Engineer: The target is NosL, a nitrous oxide reductase accessory protein from Pseudomonadota: MSYVRLNRRATLGLLAAVALAPVHAAGQPGVAAPVVKVPKPAPMDLCPVCGMVVSKYPAWVATVLWKNGQTHHFDGAKDMFKFLHNLAKYAPRQKAEDMVTIAVTEYYNLDKVDARKAWYVIGSDVLGPMGHEFVPLATEADARDFLKDHKGRKIMRFADVTAQWPGKLDKGQFQ

The starting design is a 66-residue minibinder: MTDAEVLNAARRRLMEIYRDSEDPERDFDRVRREFRKLKKSPRATRIFYTHFRARYELWRELRAEQ

Modelled complex:
């Protein structure tokens, strides 16, 4: 009894697993980057990467909040990524597992959103304080709108931004 | 002008007020008035005022510290 129907259900389960695989194709809508709460930069807080006063660039602020309540703020996602890829240089007393929240400022509403779940457009006509930037978007739909509206070259996710990408942007390279 | 072009021009003007303006309150008012005259969508209007408010609040904070 158990049986030919059980075998057919196992076969259907296999087909369902195959169907789930195609849903992960590049460009599928993802879950929106959640709004997060992080401290604001103090008026004279400096970016640990470039030394600029972060509070001067409220549309570009990125923040790392640590377990001990310390914060690091950046005048853009590009310097945040430089920092994250070289903690030994920029935060030698901190460990990656001690980061509680990483936040970026998304373009459309200037909300602070989870940097690990945001979308980043590069090569657009929207420049940051230090030139080309990873422009953060809260949803894939916003990223596609921004890409189109601002002649963006590429949409990336947090995990796609390897150590070489910030330097590529500094040189105006988007591939 | 497209909405994106209007927004980029406005954002560049707002950033320059902080650096170069001798009369920031007048210059913020001028950018706002000029933006109102441009043809744009309601979405572009919301984006502009979001970014405008962020820059205006920065200027107010810096003035209050003097």
């Amino acid at each position: 009894m158990s049986y030919v129907r059980l075998n057919r259900r196992a076969t259907l389960g296999l087909l369902a697993a195959v169907a789930l695989a195609p849903v992960h194709a590049a460009g599928q809508p993802g879950v929106a980057a959640p709004v997060v709460k992080v401290p604001k930069p103090a008026p004279m807080d400096l970016c640990p990467v470039c030394g600029m006063v972060v509070s001067k660039y409220p549309a570009w602020v990125a923040t790392v909040l640590w377990k001990n309540g310390q914060t690091h703020h950046f005048d853009g996602a590009k310097d945040m990524f430089k920092f994250l890829h070289n903690l030994a240089k920029y935060a030698p007393r901190q460990k990656a597992e001690d980061m509680v929240t990483i936040a970026v400022t998304e373009y459309y509403n200037l909300d602070k959103v989870d940097a690990r779940k945001a979308w980043y457009v590069i090569g657009s006509d929207v420049l940051g304080p230090m030139g080309h930037e990873f422009v953060p978007l809260a949803t894939e739909a916003d990223a596609r709108d921004f890409l189109k509206d601002h002649k963006g070259r590429k949409i990336m996710r947090f995990a796609d931004v390897t150590a070489q990408w910030p330097g590529k942007l500094d040189k105006g390279q988007f591939q | 002008m497209t909405d994106a072009e209007v927004l980029n021009a406005a954002r560049r003007r707002l950033m320059e007020i902080y650096r170069d303006s001798e009369d920031p309150e007048r210059d913020f008012d001028r950018v706002r008035r000029e933006f109102r005259k441009l043809k744009k969508s309601p979405r572009a209007t919301r984006i502009f005022y979001t970014h405008f408010r962020a820059r205006y609040e920065l200027w107010r904070e810096l003035r209050a510290e003097q």

How does it sit?

Analyst: Every structure and binding effect here is predicted, not measured. In the binder's first helix, Ala4 rests against target Asp149 and His150, Asn8 hydrogen-bonds to target Asp125, and Tyr18 lies against target Lys56. In its third helix, Arg43, Ile47, Thr50 and His51 cover the target's Tyr107 to Leu110 stretch, with Arg43 also forming salt bridges to target Asp142 and Asp145. Further along, Ala54, Arg55 and Leu58 meet the target around Lys56 and Pro58. Each variant mutates the parent, meaning the best binder so far.

Engineer: Is proline in place of Asn8 beneficial, detrimental or neutral?

Analyst: Strongly detrimental, by prediction. Asparagine hydrogen-bonds to both the backbone and side chain of target Asp125, whereas this variant has no reliable docking position. Proline cannot donate those bonds and may also distort the helix.

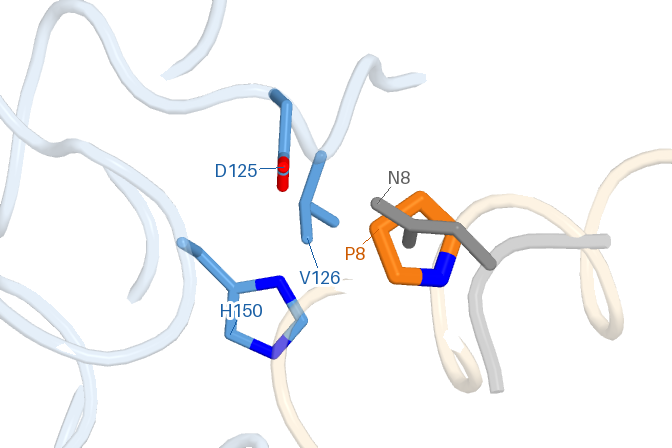
Proline (orange) in place of Asn8 (gray), overlaid on the parent's pose, with target Asp125, Val126 and His150 in blue. Dashes in these pictures mark polar contacts in a single prediction; the discussion ignores those that don't recur across predictions.

Engineer: With alanine in place of Asn8 and leucine in place of Trp59, how well does it bind?

Analyst: Much less well, the prediction says, with no dependable pose. Alanine suits a helix but lacks the amide that engages target Asp125. Binder Trp59 has no consistent target contact, though it might support the fold, so neither mutation takes the blame alone.

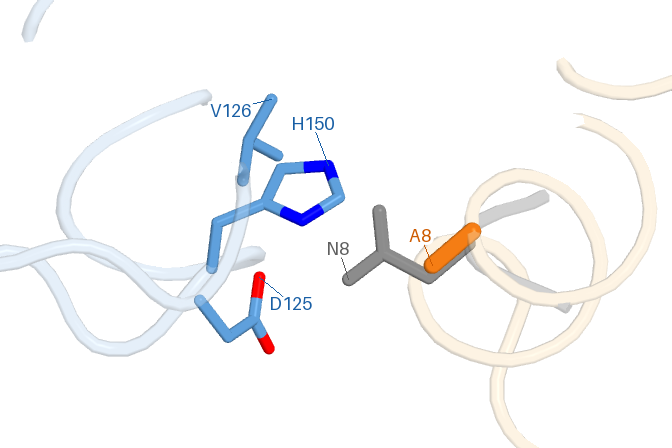
Alanine in place of Asn8, overlaid on the parent's pose near target Asp125, Val126 and His150.

Engineer: Does tyrosine in place of Asn8 leave binding increased, decreased or unchanged?

Analyst: Predicted binding is sharply decreased, and the placement becomes uncertain. Tyrosine can hydrogen-bond, but its hydroxyl sits beyond a bulky ring, probably too far out to reproduce asparagine's bonds to target Asp125.

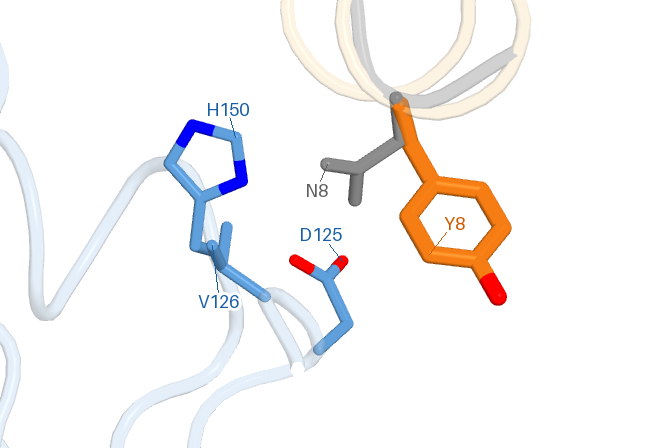
Tyrosine in place of Asn8, superimposed on the parent beside target Asp125, Val126 and His150.

Engineer: How would you label glycine in place of Asn8 with aspartate in place of Glu65?

Analyst: Highly detrimental in the model, which finds no convincing complex. Glycine offers target Asp125 no side chain and tends to loosen helices. Binder Glu65 only grazes target Pro43, so position 8 is the likelier cause, though this pair cannot prove it.

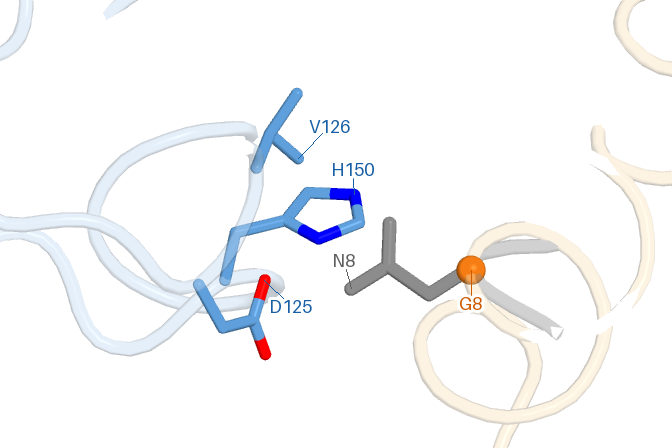
Glycine in place of Asn8, laid onto the parent's pose by target Asp125, Val126 and His150.

Engineer: How well does it bind with serine in place of Tyr18?

Analyst: Better than before, by prediction, so this becomes the parent. Tyrosine lies against target Lys56, while serine hardly reaches it. Elsewhere, binder Asn8 gains contact with target Val126, binder Arg11 bonds to the backbone of target Leu127, and binder Met15 meets target Pro129. Binder Arg55 loses its bond to the backbone of target Lys56. Removing the ring may let the first helix settle against the target's loop.

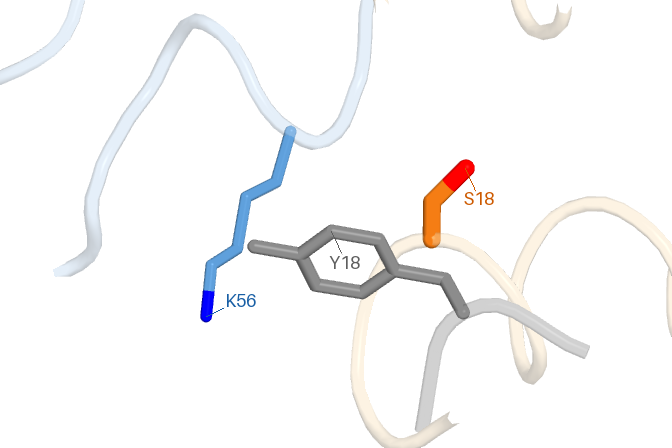
Serine in place of Tyr18, beside target Lys56.

Engineer: Classify the effect of histidine in place of Ala4 with leucine in place of Asn8.

Analyst: Computed binding is greatly decreased, with no trustworthy pose. Leucine is about asparagine's size but its side chain cannot hydrogen-bond to target Asp125. Histidine may also crowd the spot where alanine meets target Asp149. Their effects cannot be separated.

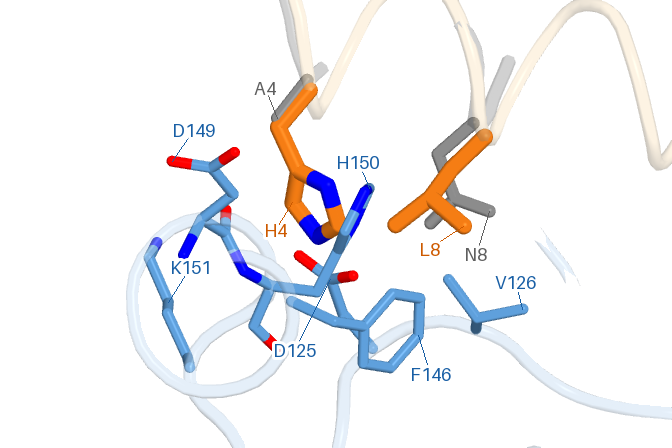
Leucine in place of Asn8 and histidine in place of Ala4, overlaid on the parent near target Asp125, Asp149 and His150.

Engineer: Which label fits tryptophan in place of Glu5 with lysine in place of His51?

Analyst: Severely detrimental, as modelled, and no clear binding mode emerges. Binder His51 bonds to the backbone of target Tyr107 and nestles against that residue and target Leu110. A flexible, charged lysine probably cannot do both jobs. Binder Glu5 only brushes target Lys151, but a bulky tryptophan there could contribute too.

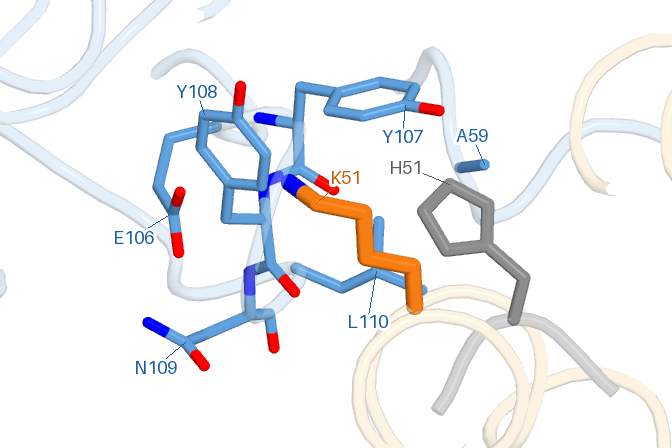
Lysine in place of His51, superimposed on the parent near target Tyr107, Tyr108 and Leu110.

Engineer: How does it bind with leucine in place of Thr50?

Analyst: It is expected to bind less well. Threonine touches target Asn109 and Leu110, while leucine keeps only Asn109. The compact threonine seems to fit better, despite being less hydrophobic.

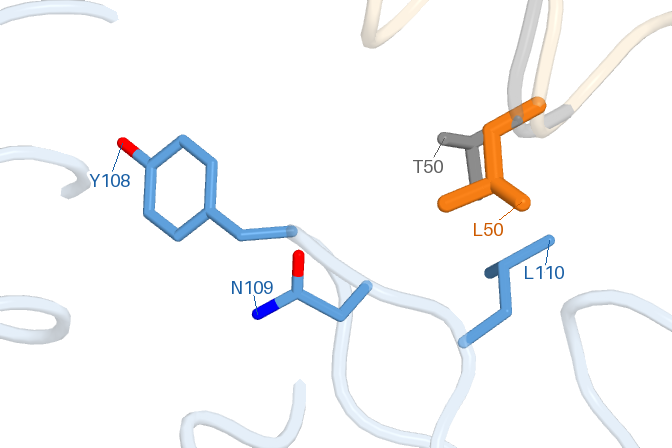
Leucine in place of Thr50, with target Tyr108, Asn109 and Leu110.

Engineer: With tryptophan in place of Met15 and valine in place of His51, does binding rise, fall or hold?

Analyst: It falls steeply in the prediction, leaving the pose unresolved. Flexible methionine fits against target Tyr57, Gly128 and Pro129, where a rigid indole may be too large. Valine cannot make histidine's bond to target Tyr107. Either could be responsible.

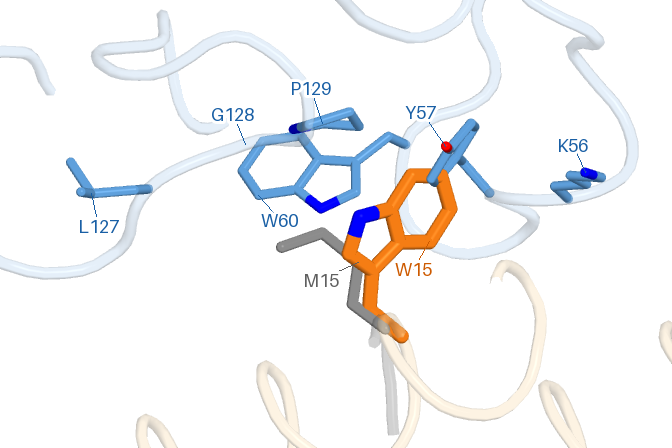
Tryptophan in place of Met15, laid onto the parent's pose near target Tyr57, Gly128 and Pro129.

Engineer: Is tyrosine in place of Glu61 beneficial, detrimental or neutral?

Analyst: Predicted to be very detrimental, with no reliable placement. Glutamate makes only glancing contact with target Lys40, so the contacts don't explain so large a drop. Losing a negative charge near that lysine may play a part.

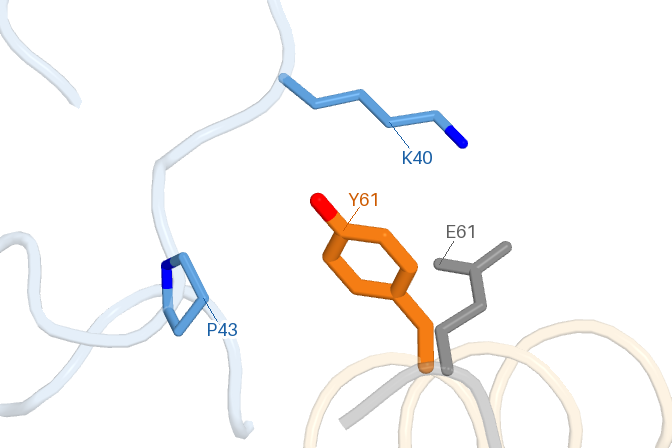
Tyrosine in place of Glu61, overlaid on the parent beside target Lys40 and Pro43.

Engineer: How well does it bind with methionine in place of Leu7?

Analyst: Less well, according to the model. Leucine skims target Tyr107, and methionine skims both that residue and target His150, while binder Glu5 gains a salt bridge to target Lys151. These added contacts leave the decline unexplained.

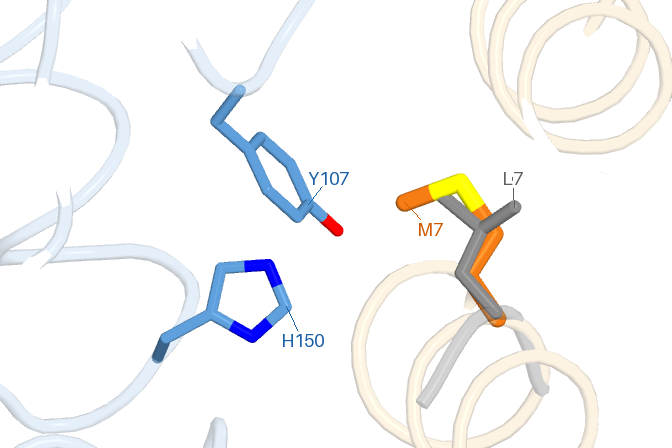
Methionine in place of Leu7, with target Tyr107 and His150.

Engineer: How would you classify valine in place of His51 on its own?

Analyst: Predicted binding is heavily decreased, and the binder finds no settled position. This mutation therefore does serious damage without any change at binder Met15. Valine probably lacks both the reach to fit against target Tyr107 and Leu110 and the polar group needed for the backbone bond.

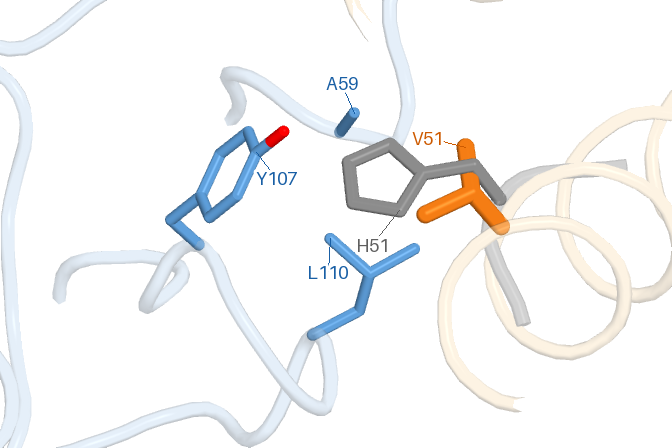
Valine in place of His51, superimposed on the parent near target Ala59, Tyr107 and Leu110.

Engineer: What label goes with tyrosine in place of Arg55?

Analyst: Strongly beneficial, by prediction, and it is carried forward. In the parent, arginine rests on target Pro58. Tyrosine covers target Pro58 and Ala59, and binder Ser18 gains a hydrogen bond to the backbone of target Lys56. Aromatic rings stack well on proline, which plausibly suits this small nonpolar patch.

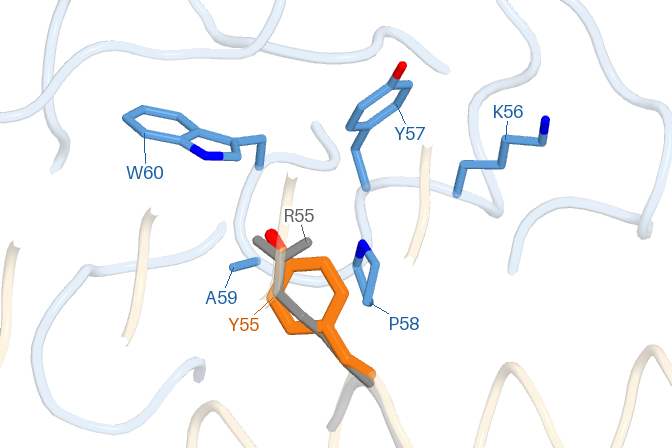
Tyrosine in place of Arg55, with target Lys56, Pro58 and Ala59.

Engineer: With glutamine in place of Arg11 and alanine in place of Leu58, how well does it bind?

Analyst: Better, as computed, and both mutations join the parent. Arginine lies against target Tyr107 and Val126 and bonds to the backbone of target Leu127. Glutamine concentrates on Tyr107, touching it and hydrogen-bonding to it. Alanine keeps leucine's contact with target Pro58 but gives up target Ser55. Binder Ala4, Asn8 and Leu62 gain packing against target His150, Asp125 and Lys56, respectively. Smaller side chains may allow a closer fit, but neither mutation can be credited alone.

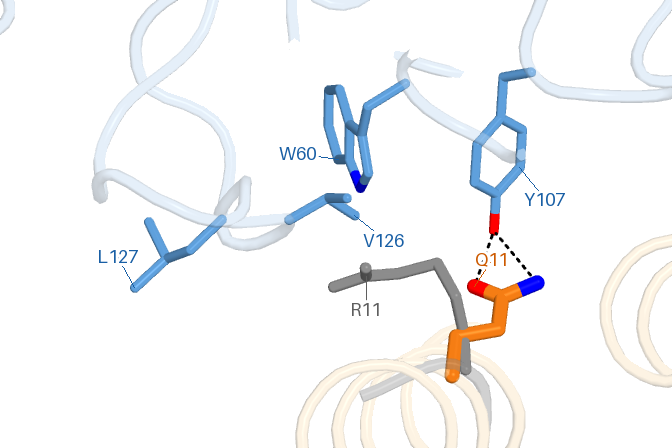
Glutamine in place of Arg11, with target Trp60, Tyr107, Val126 and Leu127.

Engineer: Is binding increased, decreased or unchanged with arginine in place of Ser18 and leucine in place of Tyr55?

Analyst: Decreased, in the prediction. Arginine touches target Lys56 and Tyr57, but loses serine's backbone bond and brings a positive charge close to that lysine. Leucine keeps target Pro58 but loses target Ala59. Binder Asn8 also loses its bond to the side chain of target Asp125, and binder Arg19 leaves target Tyr57, although binder Arg43 gains a salt bridge to target Asp149. Repulsion and reduced packing may both matter.

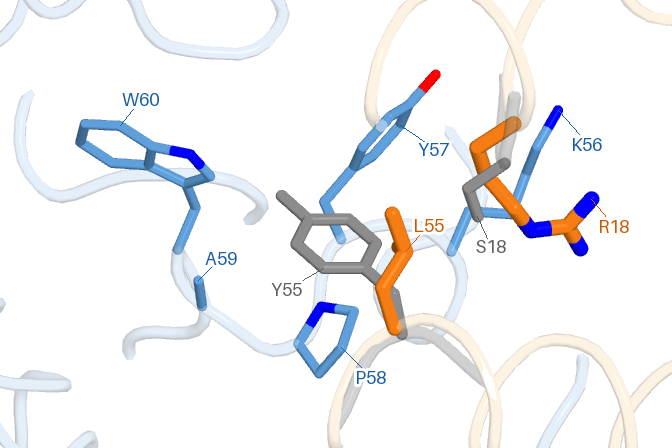
Leucine in place of Tyr55 and arginine in place of Ser18, with target Lys56, Tyr57, Pro58 and Ala59.

Engineer: Which design ranks highest overall?

Analyst: The one with glutamine in place of Arg11, serine in place of Tyr18, tyrosine in place of Arg55 and alanine in place of Leu58. It ranks far above the start, and its interface is confidently predicted. Its sequence is: MTDAEVLNAAQRRLMEISRDSEDPERDFDRVRREFRKLKKSPRATRIFYTHFRAYYEAWRELRAEQ

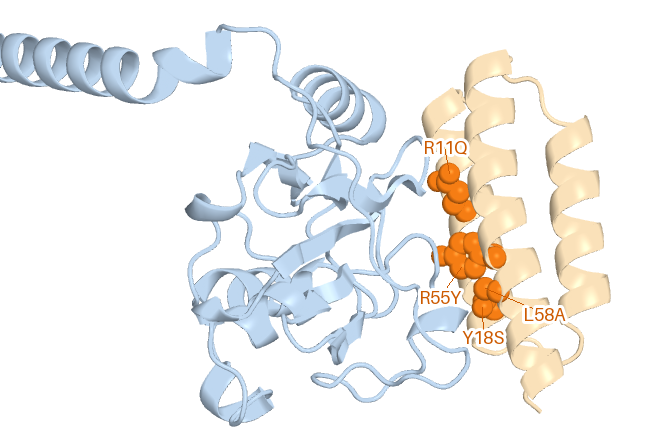
The whole final complex, with the target pale blue, the binder pale orange and the side chains that differ from the start as orange spheres.

Engineer: What does this target want from a binder?

Analyst: The predictions favor two polar anchors on the binder: Asn8, whose amide bonds to target Asp125, and His51, whose ring bonds to the backbone of target Tyr107 while touching target Leu110. Every variant replacing either fares far worse. They also favor an aromatic ring at binder position 55 over target Pro58 and Ala59, a small polar residue at 18 beside target Lys56, and compact threonine at 50. Binder Gln11 and Ala58 are favored as a pair. Binder Leu7 is preferred to methionine, and Glu61, which ends up in a salt bridge with target Lys40, is preferred to tyrosine.

The predictions argue against trading the anchors' hydrogen bonds for hydrophobic bulk, and against a large side chain at binder position 18. Positive charge there and bigger residues at binder positions 4, 5 and 15 are also suspect, though that evidence comes only from paired mutations.